# Mutating a helical minibinder against UPF0122 protein EOM66_05650

The binder covered a largely helical surface of EOM66_05650, a UPF0122 protein from a Clostridia bacterium. Leucine, phenylalanine, valine and methionine side chains formed an oily patch there, bordered by polar groups. All structures and binding outcomes here came from computation, not from experiment.

Target sequence: MREHVELGMLLSRYGELLTERQRTLLSLSVDEDLSLSEIAEQAGISRQGVLDAIKRAESQLYTFEAVLGMKKQTDTIREKVLALAALPTVAEDAAASTLAREILEIVDDGI

Starting binder, 90 residues: SNLSPPEREAAALRPEVVKQLREAYVKIKRLAKVKAKGNKSDADKAEIAAIKKSGIALFDEIFENMEKMGPYVPPPLEEAAELMFEQVVN

Predicted starting complex, target first:
């Protein structure tokens, strides 16, 4: 679903802004696809406690994106670099094409 | 305009606070990276201390600007600032 993919991207970008517990619990759900029951067993807390922690972490990720806008900023940069790389003078120049590819790799690494 | 004078002042401060929070984001990412090292040199420990010191100073400025905004601080902005400050001081 769109939300699941988006949460994974936000977690990769803003995970350092969450508490260690929130980051861990959300990663188990989003990155490893564990059920709430499986996460609860691993974390030694109730299923409801896991759900509450995950919902709080999700809310915080959306708050960080609303305030900082780093996902929107990198999406815009990616769009512009792709358009630049598609220009004939850039596409025909090996050095310019290599630089464009390197920029895309940096952007995709979640700067 | 539809904004009262104090609302306009808060709206003018908001871009500066957002810029400061983006700067804080960079510091928190670097702090997390250095803290994650298994064997920390004296230089690493000094870098952690320097980042925390500069981060606290940055948040002093952020909170001062938010105080000037008064009741017109958007709730998401306040929440983000508080959560990010916790990452700097921990």
């Amino acid at each position: 679903m769109r939300e699941h993919v988006e949460l994974g991207m936000l977690l990769s970008r803003y995970g350092e802004l969450l508490t260690e517990r929130q980051r861990t619990l959300l990663s188990l759900s989003v990155d490893e696809d564990l059920s709430l029951s499986e996460i609860a067993e691993q974390a030694g807390i109730s299923r409801q406690g896991v759900l509450d922690a995950i919902k709080r972490a999700e809310s915080q990720l959306y708050t960080f994106e609303a305030v900082l806008g780093m996902k929107k900023q990198t999406d815009t940069i990616r769009e512009k670099v792709l358009a630049l790389a598609a220009l004939p003078t850039v596409a025909e120049d090996a050095a310019a094409s290599t630089l464009a590819r390197e920029i895309l790799e940096i952007v995709d690494d979640g700067i | 305009s539809n904004l009262s004078p104090p609302e306009r002042e808060a709206a003018a401060l908001r871009p500066e606070v957002v810029k400061q929070l983006r700067e804080a984001y960079v510091k928190i990412k670097r702090l997390a990276k250095v803290k994650a090292k298994g064997n920390k040199s004296d230089a690493d420990k000094a870098e952690i201390a320097a980042i925390k010191k500069s981060g606290i100073a940055l948040f002093d400025e952020i909170f001062e600007n938010m105080e000037k905004m008064g009741p017109y601080v958007p709730p998401p902005l306040e929440e983000a600032a508080e959560l990010m400050f916790e990452q700097v001081v921990n």

At the start, the binder's first helix lay against target Arg13, Tyr14, Glu16, Leu17, Leu68 and Met70. Its third helix covered target Gln60, Thr63, Phe64 and Val67, and also reached Leu17 and Leu68. Each step mutated the binder and was compared with the current lead, the best design up to that point.

## Step 1: Leu21 to Ile, Lys29 to Thr, Ala80 to Asn

Leu21 grazed target Val67 and Leu68, Lys29 brushed target Arg13, Glu16 and Gly110, and Ala80 packed against target Phe64 and Val67. The mutations were predicted to render the binder far less sticky. No reliable pose emerged. Asparagine's polar amide may have suited the oily patch poorly, though any of the three could have been responsible.

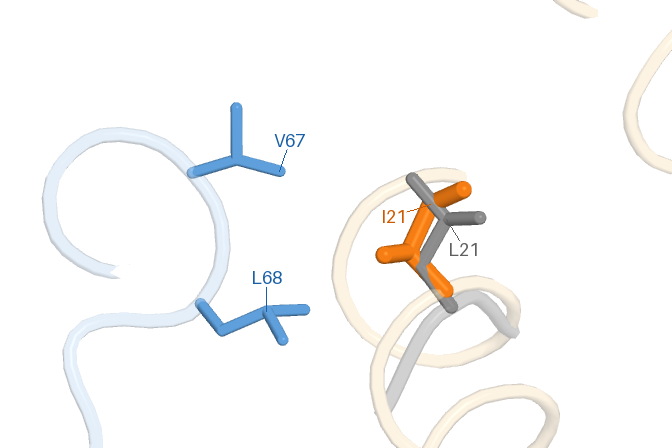
Leu21 to Ile overlaid near target Val67 and Leu68, with the old side chain gray, the new one orange and target residues blue. Dashes in these pictures mark polar contacts in a single prediction; the discussion ignores those that don't recur across predictions.

## Step 2: Arg22 to Ser, Ile56 to Thr, Glu61 to Lys

Arg22 hydrogen-bonded to the backbone of target Leu68 and leaned on Leu68 and Met70. Ile56 and Glu61, in the second helix, had no lasting target contact. The predicted advantage went to the variant, which became the current lead. Ser22 only skimmed target Leu68 and Lys71, and the other two stayed off the interface. Shedding a long side chain may have eased the fit, but this step could not separate the mutations.

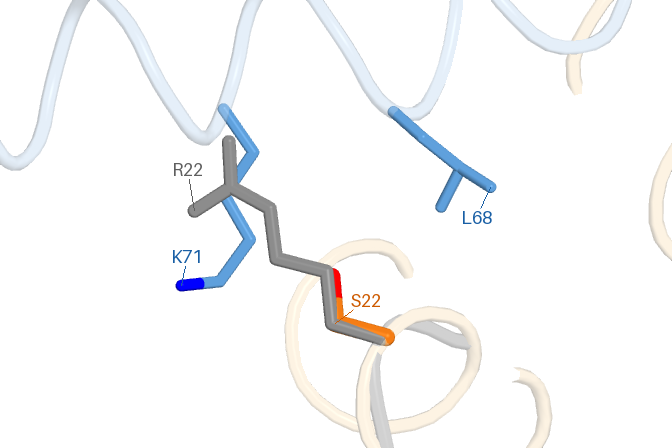
Arg22 to Ser overlaid beside target Leu68 and Lys71.

## Step 3: Leu77 to Lys, Leu83 to Lys

In the third helix, Leu77 lightly touched target Val67, while Leu83 rested on target Gln60 and Phe64. The variant's modelled hold was far weaker, and it had no dependable pose. Lysine's charge is costly to remove from water, which probably made it a poor substitute near these nonpolar residues.

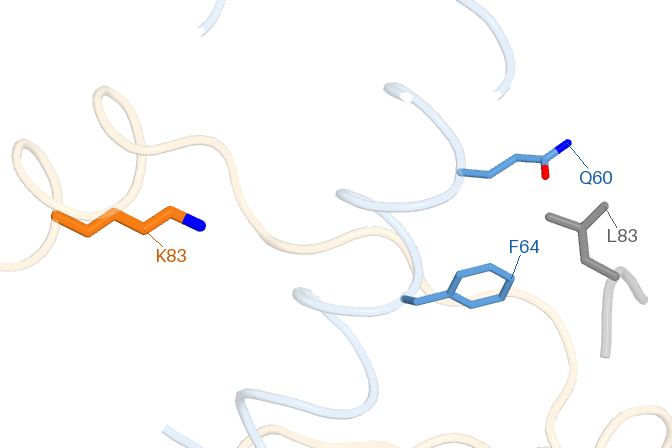
Leu83 to Lys overlaid beside target Gln60 and Phe64.

## Step 4: Gln87 to Arg

Gln87, near the end of the third helix, packed against target Leu17. This single mutation made the binder stickier in the prediction and was carried forward. Arg87 kept Leu17 and also reached target Thr19, in a loop. Arginine's length likely let it cover more surface while leaving its charged tip in water.

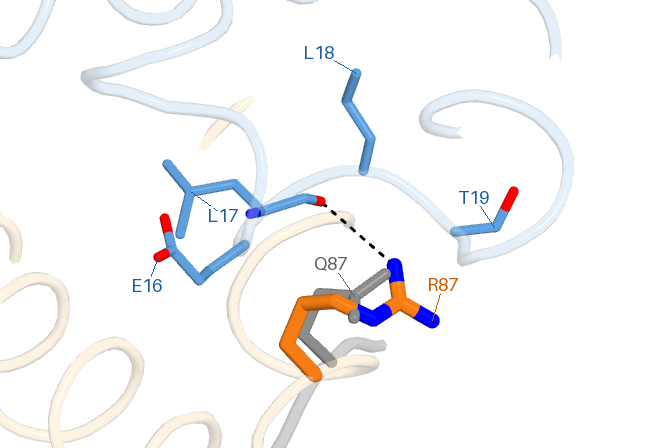
Gln87 to Arg beside target Glu16, Leu17, Leu18 and Thr19.

## Step 5: Ile28 to Ser, Leu77 to Phe

Ile28 sat against target Glu16 and Leu17, and Leu77 grazed target Val67. In computed binding, the current lead won by a wide margin. Phe77 and binder Leu21 now both packed on Val67, but Ser28 lost Glu16 and scarcely reached Leu17. The extra contact apparently could not make up for the hydrophobic cover lost at position 28.

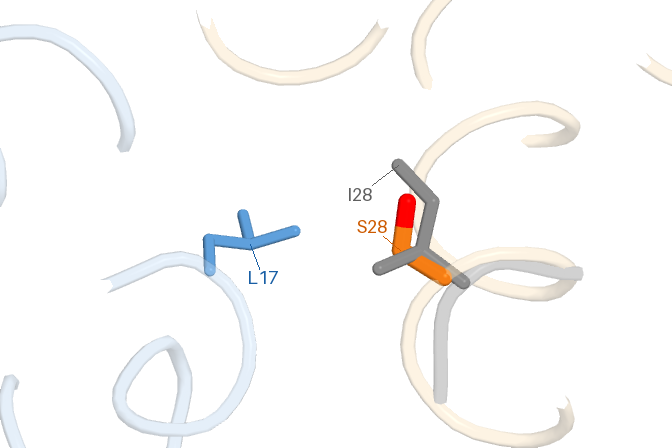
Ile28 to Ser overlaid beside target Leu17.

## Step 6: Leu77 to Lys, Glu79 to Ile, Ala80 to Lys

Leu77 brushed target Val67, Glu79 packed against and hydrogen-bonded to target Thr63, and Ala80 faced target Phe64 and Val67. The predicted grip was much weaker, with no trustworthy pose. Isoleucine's side chain cannot hydrogen-bond, and the lysines brought charge to an oily surface; either could have contributed.

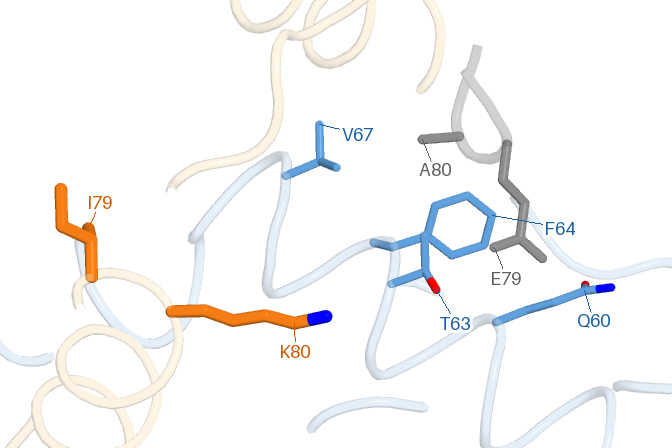
Glu79 to Ile and Ala80 to Lys overlaid near target Gln60, Thr63, Phe64 and Val67.

## Step 7: Glu64 to Ala

Binder Glu64, in the second helix, made no consistent target contact. The mutation left predicted stickiness about the same and was not kept. Ala64 also stayed clear of the target, which probably explained the tie.

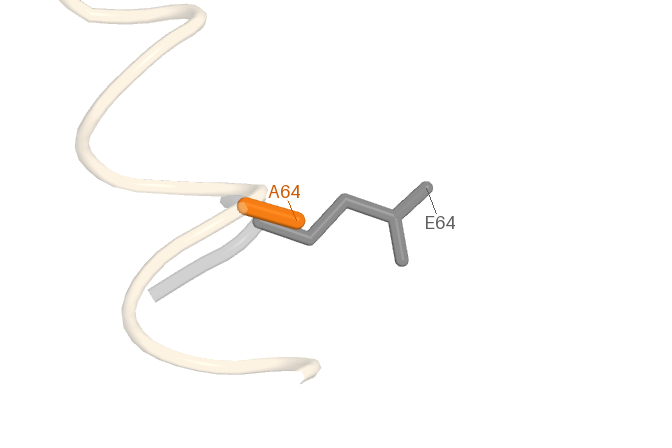
Binder Glu64 to Ala, with no target residue near enough to draw.

## Step 8: Ser22 to Arg

Ser22 just touched target Leu68, and this mutation restored the starting residue. The computed advantage lay heavily with the current lead. Arg22 hydrogen-bonded to the target's Leu68 backbone and to Gln73, but the pose shifted. Binder Ile28 lost target Glu16, Met84 lost target Phe64, and Glu79 lost its bond to target Thr63. The new bonds seemingly came at the expense of the wider fit, suggesting that serine had helped in step 2.

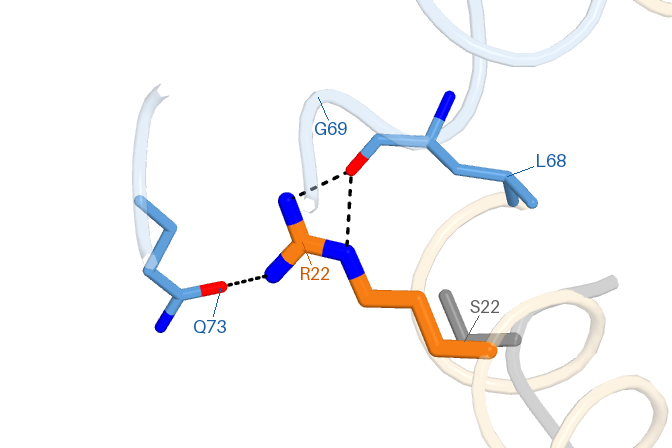
Ser22 to Arg beside target Leu68, Gly69 and Gln73.

## Step 9: Val26 to Pro, Lys61 to Pro, Asn65 to Leu

None of these residues, in the first and second helices, regularly touched the target. The variant's hold was predicted to be weaker. The replacements made no steady contact either. Binder Val18 gained packing on target Val67, but Tyr25, Ile28 and Met84 lost target Leu68, Glu16 and Phe64, respectively. Proline interrupts helical hydrogen bonding, so the prolines may have distorted the scaffold.

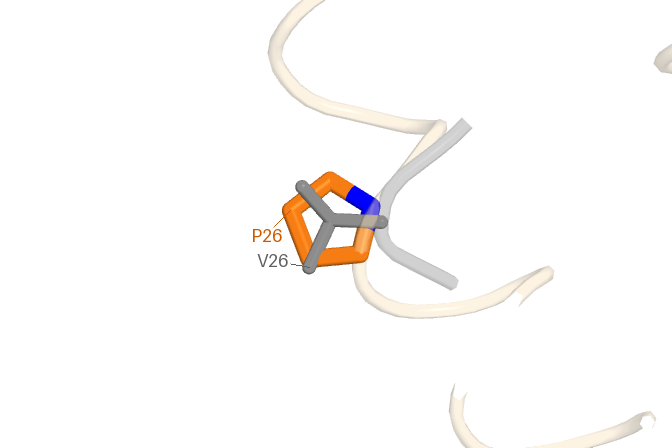
Val26 to Pro overlaid, with no target residue near enough to draw.

## Step 10: Val18 to Glu, Ala80 to Lys, Arg87 to Ser

Val18 skimmed target Val67, Ala80 met target Phe64 and Val67, and Arg87 lay on target Leu17 and Thr19. The modelled binder became far less sticky and found no convincing pose. Charges near Val67 and a shorter reach at position 87 were both plausible causes.

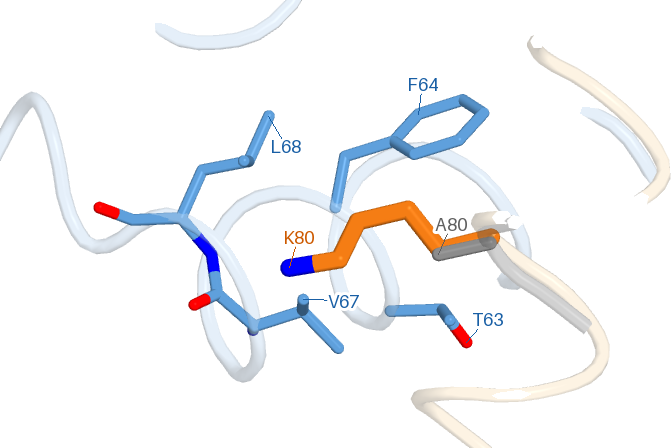
Ala80 to Lys overlaid near target Thr63, Phe64, Val67 and Leu68.

## Step 11: Arg87 to Leu

Arg87 spanned target Leu17 and Thr19. Against the leucine variant, the current lead had the predicted advantage. Leu87 retained Leu17 but missed Thr19, and binder Ile28 slipped off target Glu16. Since glutamine had also fallen short of Thr19, reach seemed to matter more here than hydrophobicity.

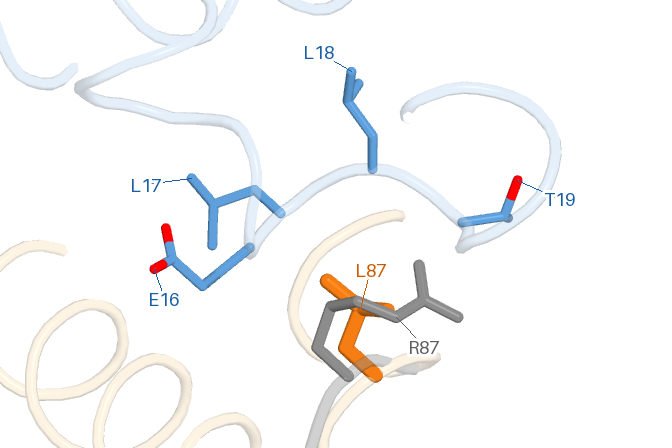
Arg87 to Leu beside target Glu16, Leu17, Leu18 and Thr19.

## Step 12: Leu21 to Tyr, Glu79 to Leu

Leu21 lightly met target Val67 and Leu68, while Glu79 hydrogen-bonded to target Thr63. The computed hold was much weaker, and the pose was uncertain. Tyrosine's ring may have crowded the interface, and leucine offered no partner for the threonine hydroxyl.

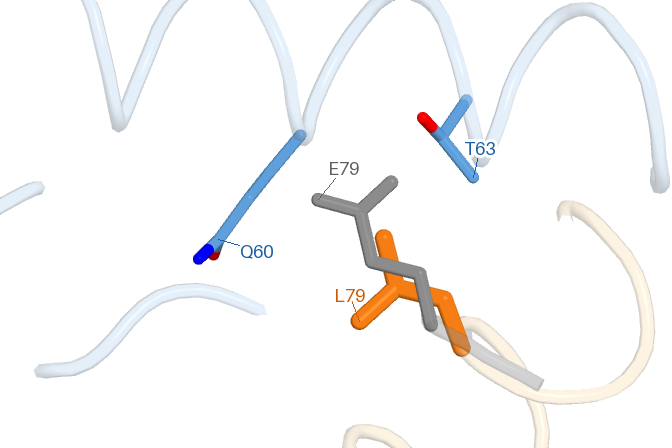
Glu79 to Leu beside target Gln60 and Thr63.

## Step 13: Leu21 to Ser, Ile28 to Gly, Glu79 to Asp

The old residues touched target Val67 and Leu68 (lightly), Glu16 and Leu17, and Thr63, respectively. Shortening all three was predicted to make the binder far less sticky. No credible pose remained. Aspartate kept the charge but may have lacked the reach, while glycine removed packing and tends to destabilize helices.

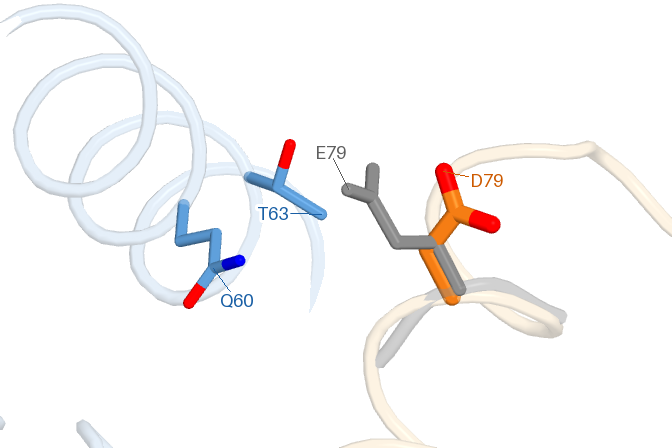
Glu79 to Asp overlaid near target Gln60 and Thr63.

## Step 14: Ser22 to Arg, Pro75 to Asp, Arg87 to Gln

Ser22 grazed target Leu68, Pro75 in the third helix had no steady contact, and Arg87 covered target Leu17 and Thr19. The prediction strongly favored the current lead. Arg22 bonded to the target's Leu68 backbone and packed on Met70, Asp75 stayed away, and Gln87 kept only Leu17. Both reversions had fared worse in single comparisons, so they likely contributed.

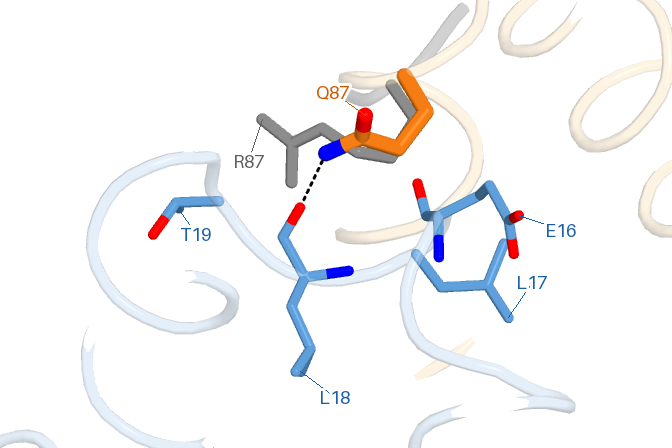
Arg87 to Gln beside target Glu16, Leu17, Leu18 and Thr19.

## Step 15: Leu21 to Arg, Arg87 to Gln

Leu21 bordered target Val67 and Leu68, and Arg87 rested on target Leu17 and Thr19. The variant's expected hold was far weaker, with no reliable pose. Gln87 had allowed a pose in earlier designs, so suspicion fell mainly on the bulky, charged Arg21 beside the oily patch.

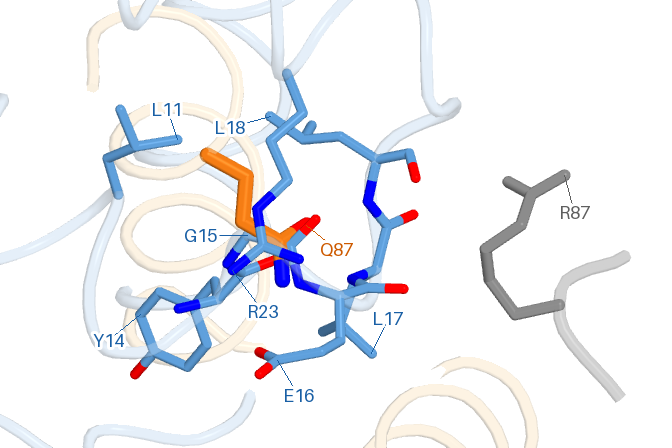
Arg87 to Gln overlaid near target Tyr14, Glu16, Leu17, Leu18 and Arg23.

## Step 16: Tyr25 to Val, Glu78 to Gln

Tyr25 hydrogen-bonded to the backbone of target Arg13 and packed against Tyr14, Leu17, Leu68 and Met70. Glu78, in the third helix, had no lasting contact. The pair rendered the modelled binder stickier, and this variant became the current lead. Val25 kept only Leu68 and Met70, and Gln78 stayed off the target. Binder Lys29, however, took over the Arg13 backbone bond and formed a salt bridge with target Glu16. Removing the ring may have let Lys29 settle in, although neither mutation was tested alone.

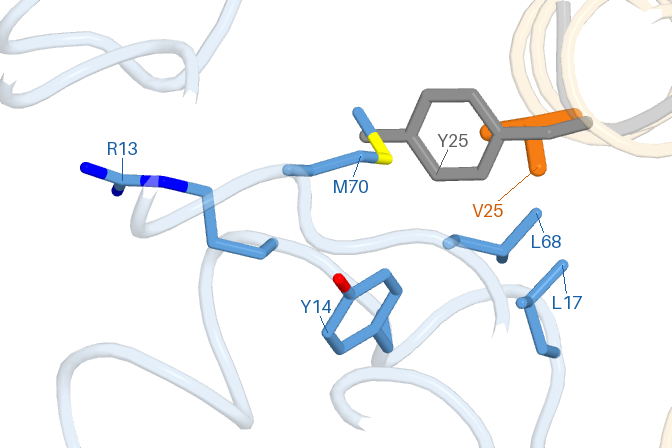
Tyr25 to Val beside target Arg13, Tyr14, Leu17, Leu68 and Met70.

## Step 17: Leu21 to Pro, Ala80 to Ser, Met84 to Phe

Leu21 brushed target Val67 and Leu68, Ala80 sat on target Phe64 and Val67, and Met84 packed against target Leu17 and Phe64. The current lead had a large predicted advantage, and the variant had no dependable pose. A helix-breaking proline, a hydroxyl facing oily residues, or a rigid ring replacing flexible methionine could each have spoiled the fit.

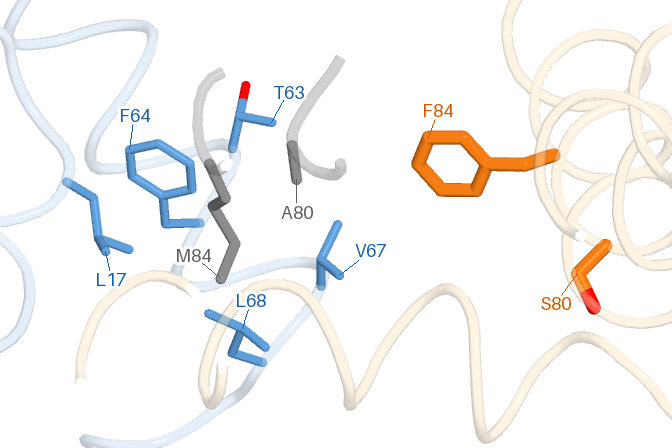
Met84 to Phe and Ala80 to Ser overlaid near target Leu17, Thr63, Phe64, Val67 and Leu68.

## The resulting design

The best design came from step 16 and carried Arg22 to Ser, Tyr25 to Val, Ile56 to Thr, Glu61 to Lys, Glu78 to Gln and Gln87 to Arg. It was predicted to bind far better than the start, with a confidently modelled interface.

Final binder: SNLSPPEREAAALRPEVVKQLSEAVVKIKRLAKVKAKGNKSDADKAEIAAIKKSGTALFDKIFENMEKMGPYVPPPLQEAAELMFERVVN

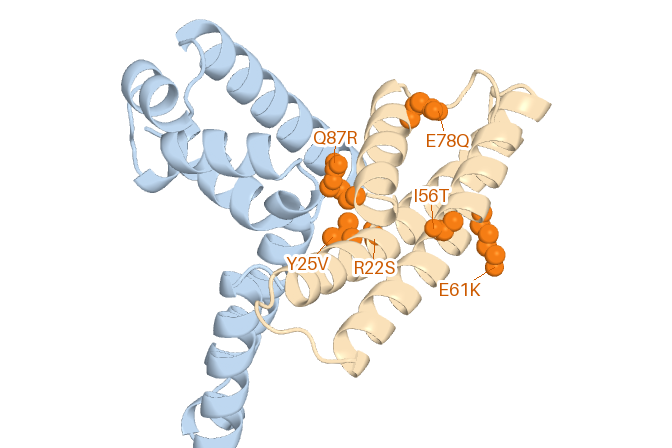
The final complex, with the target pale blue, the binder pale orange and side chains that differ from the start as orange spheres.

## What this target wants from a binder

The predictions favored nonpolar side chains over the oily patch: binder Val25 on target Leu68 and Met70, Ile28 on Glu16 and Leu17, a small Ala80 on Phe64 and Val67, Leu83 on Gln60 and Phe64, and Met84 on Leu17 and Phe64. Every variant that replaced binder Leu21 or Ala80 fared far worse, though always alongside other mutations.

At the border, they favored long, charged side chains: binder Lys29 pairing with target Glu16 and the Arg13 backbone, Glu79 against target Thr63, and Arg87 stretching across target Leu17, Leu18 and Thr19. Binder Ala32 added packing on target Glu16. The clearest evidence, from single mutations, supported arginine at position 87 and a small serine over arginine at position 22.

The predictions argued against charged or polar groups facing target Phe64 and Val67, against shrinking binder Ile28, and against new prolines within the helices. An added hydrogen bond did not help when the packing around it was lost.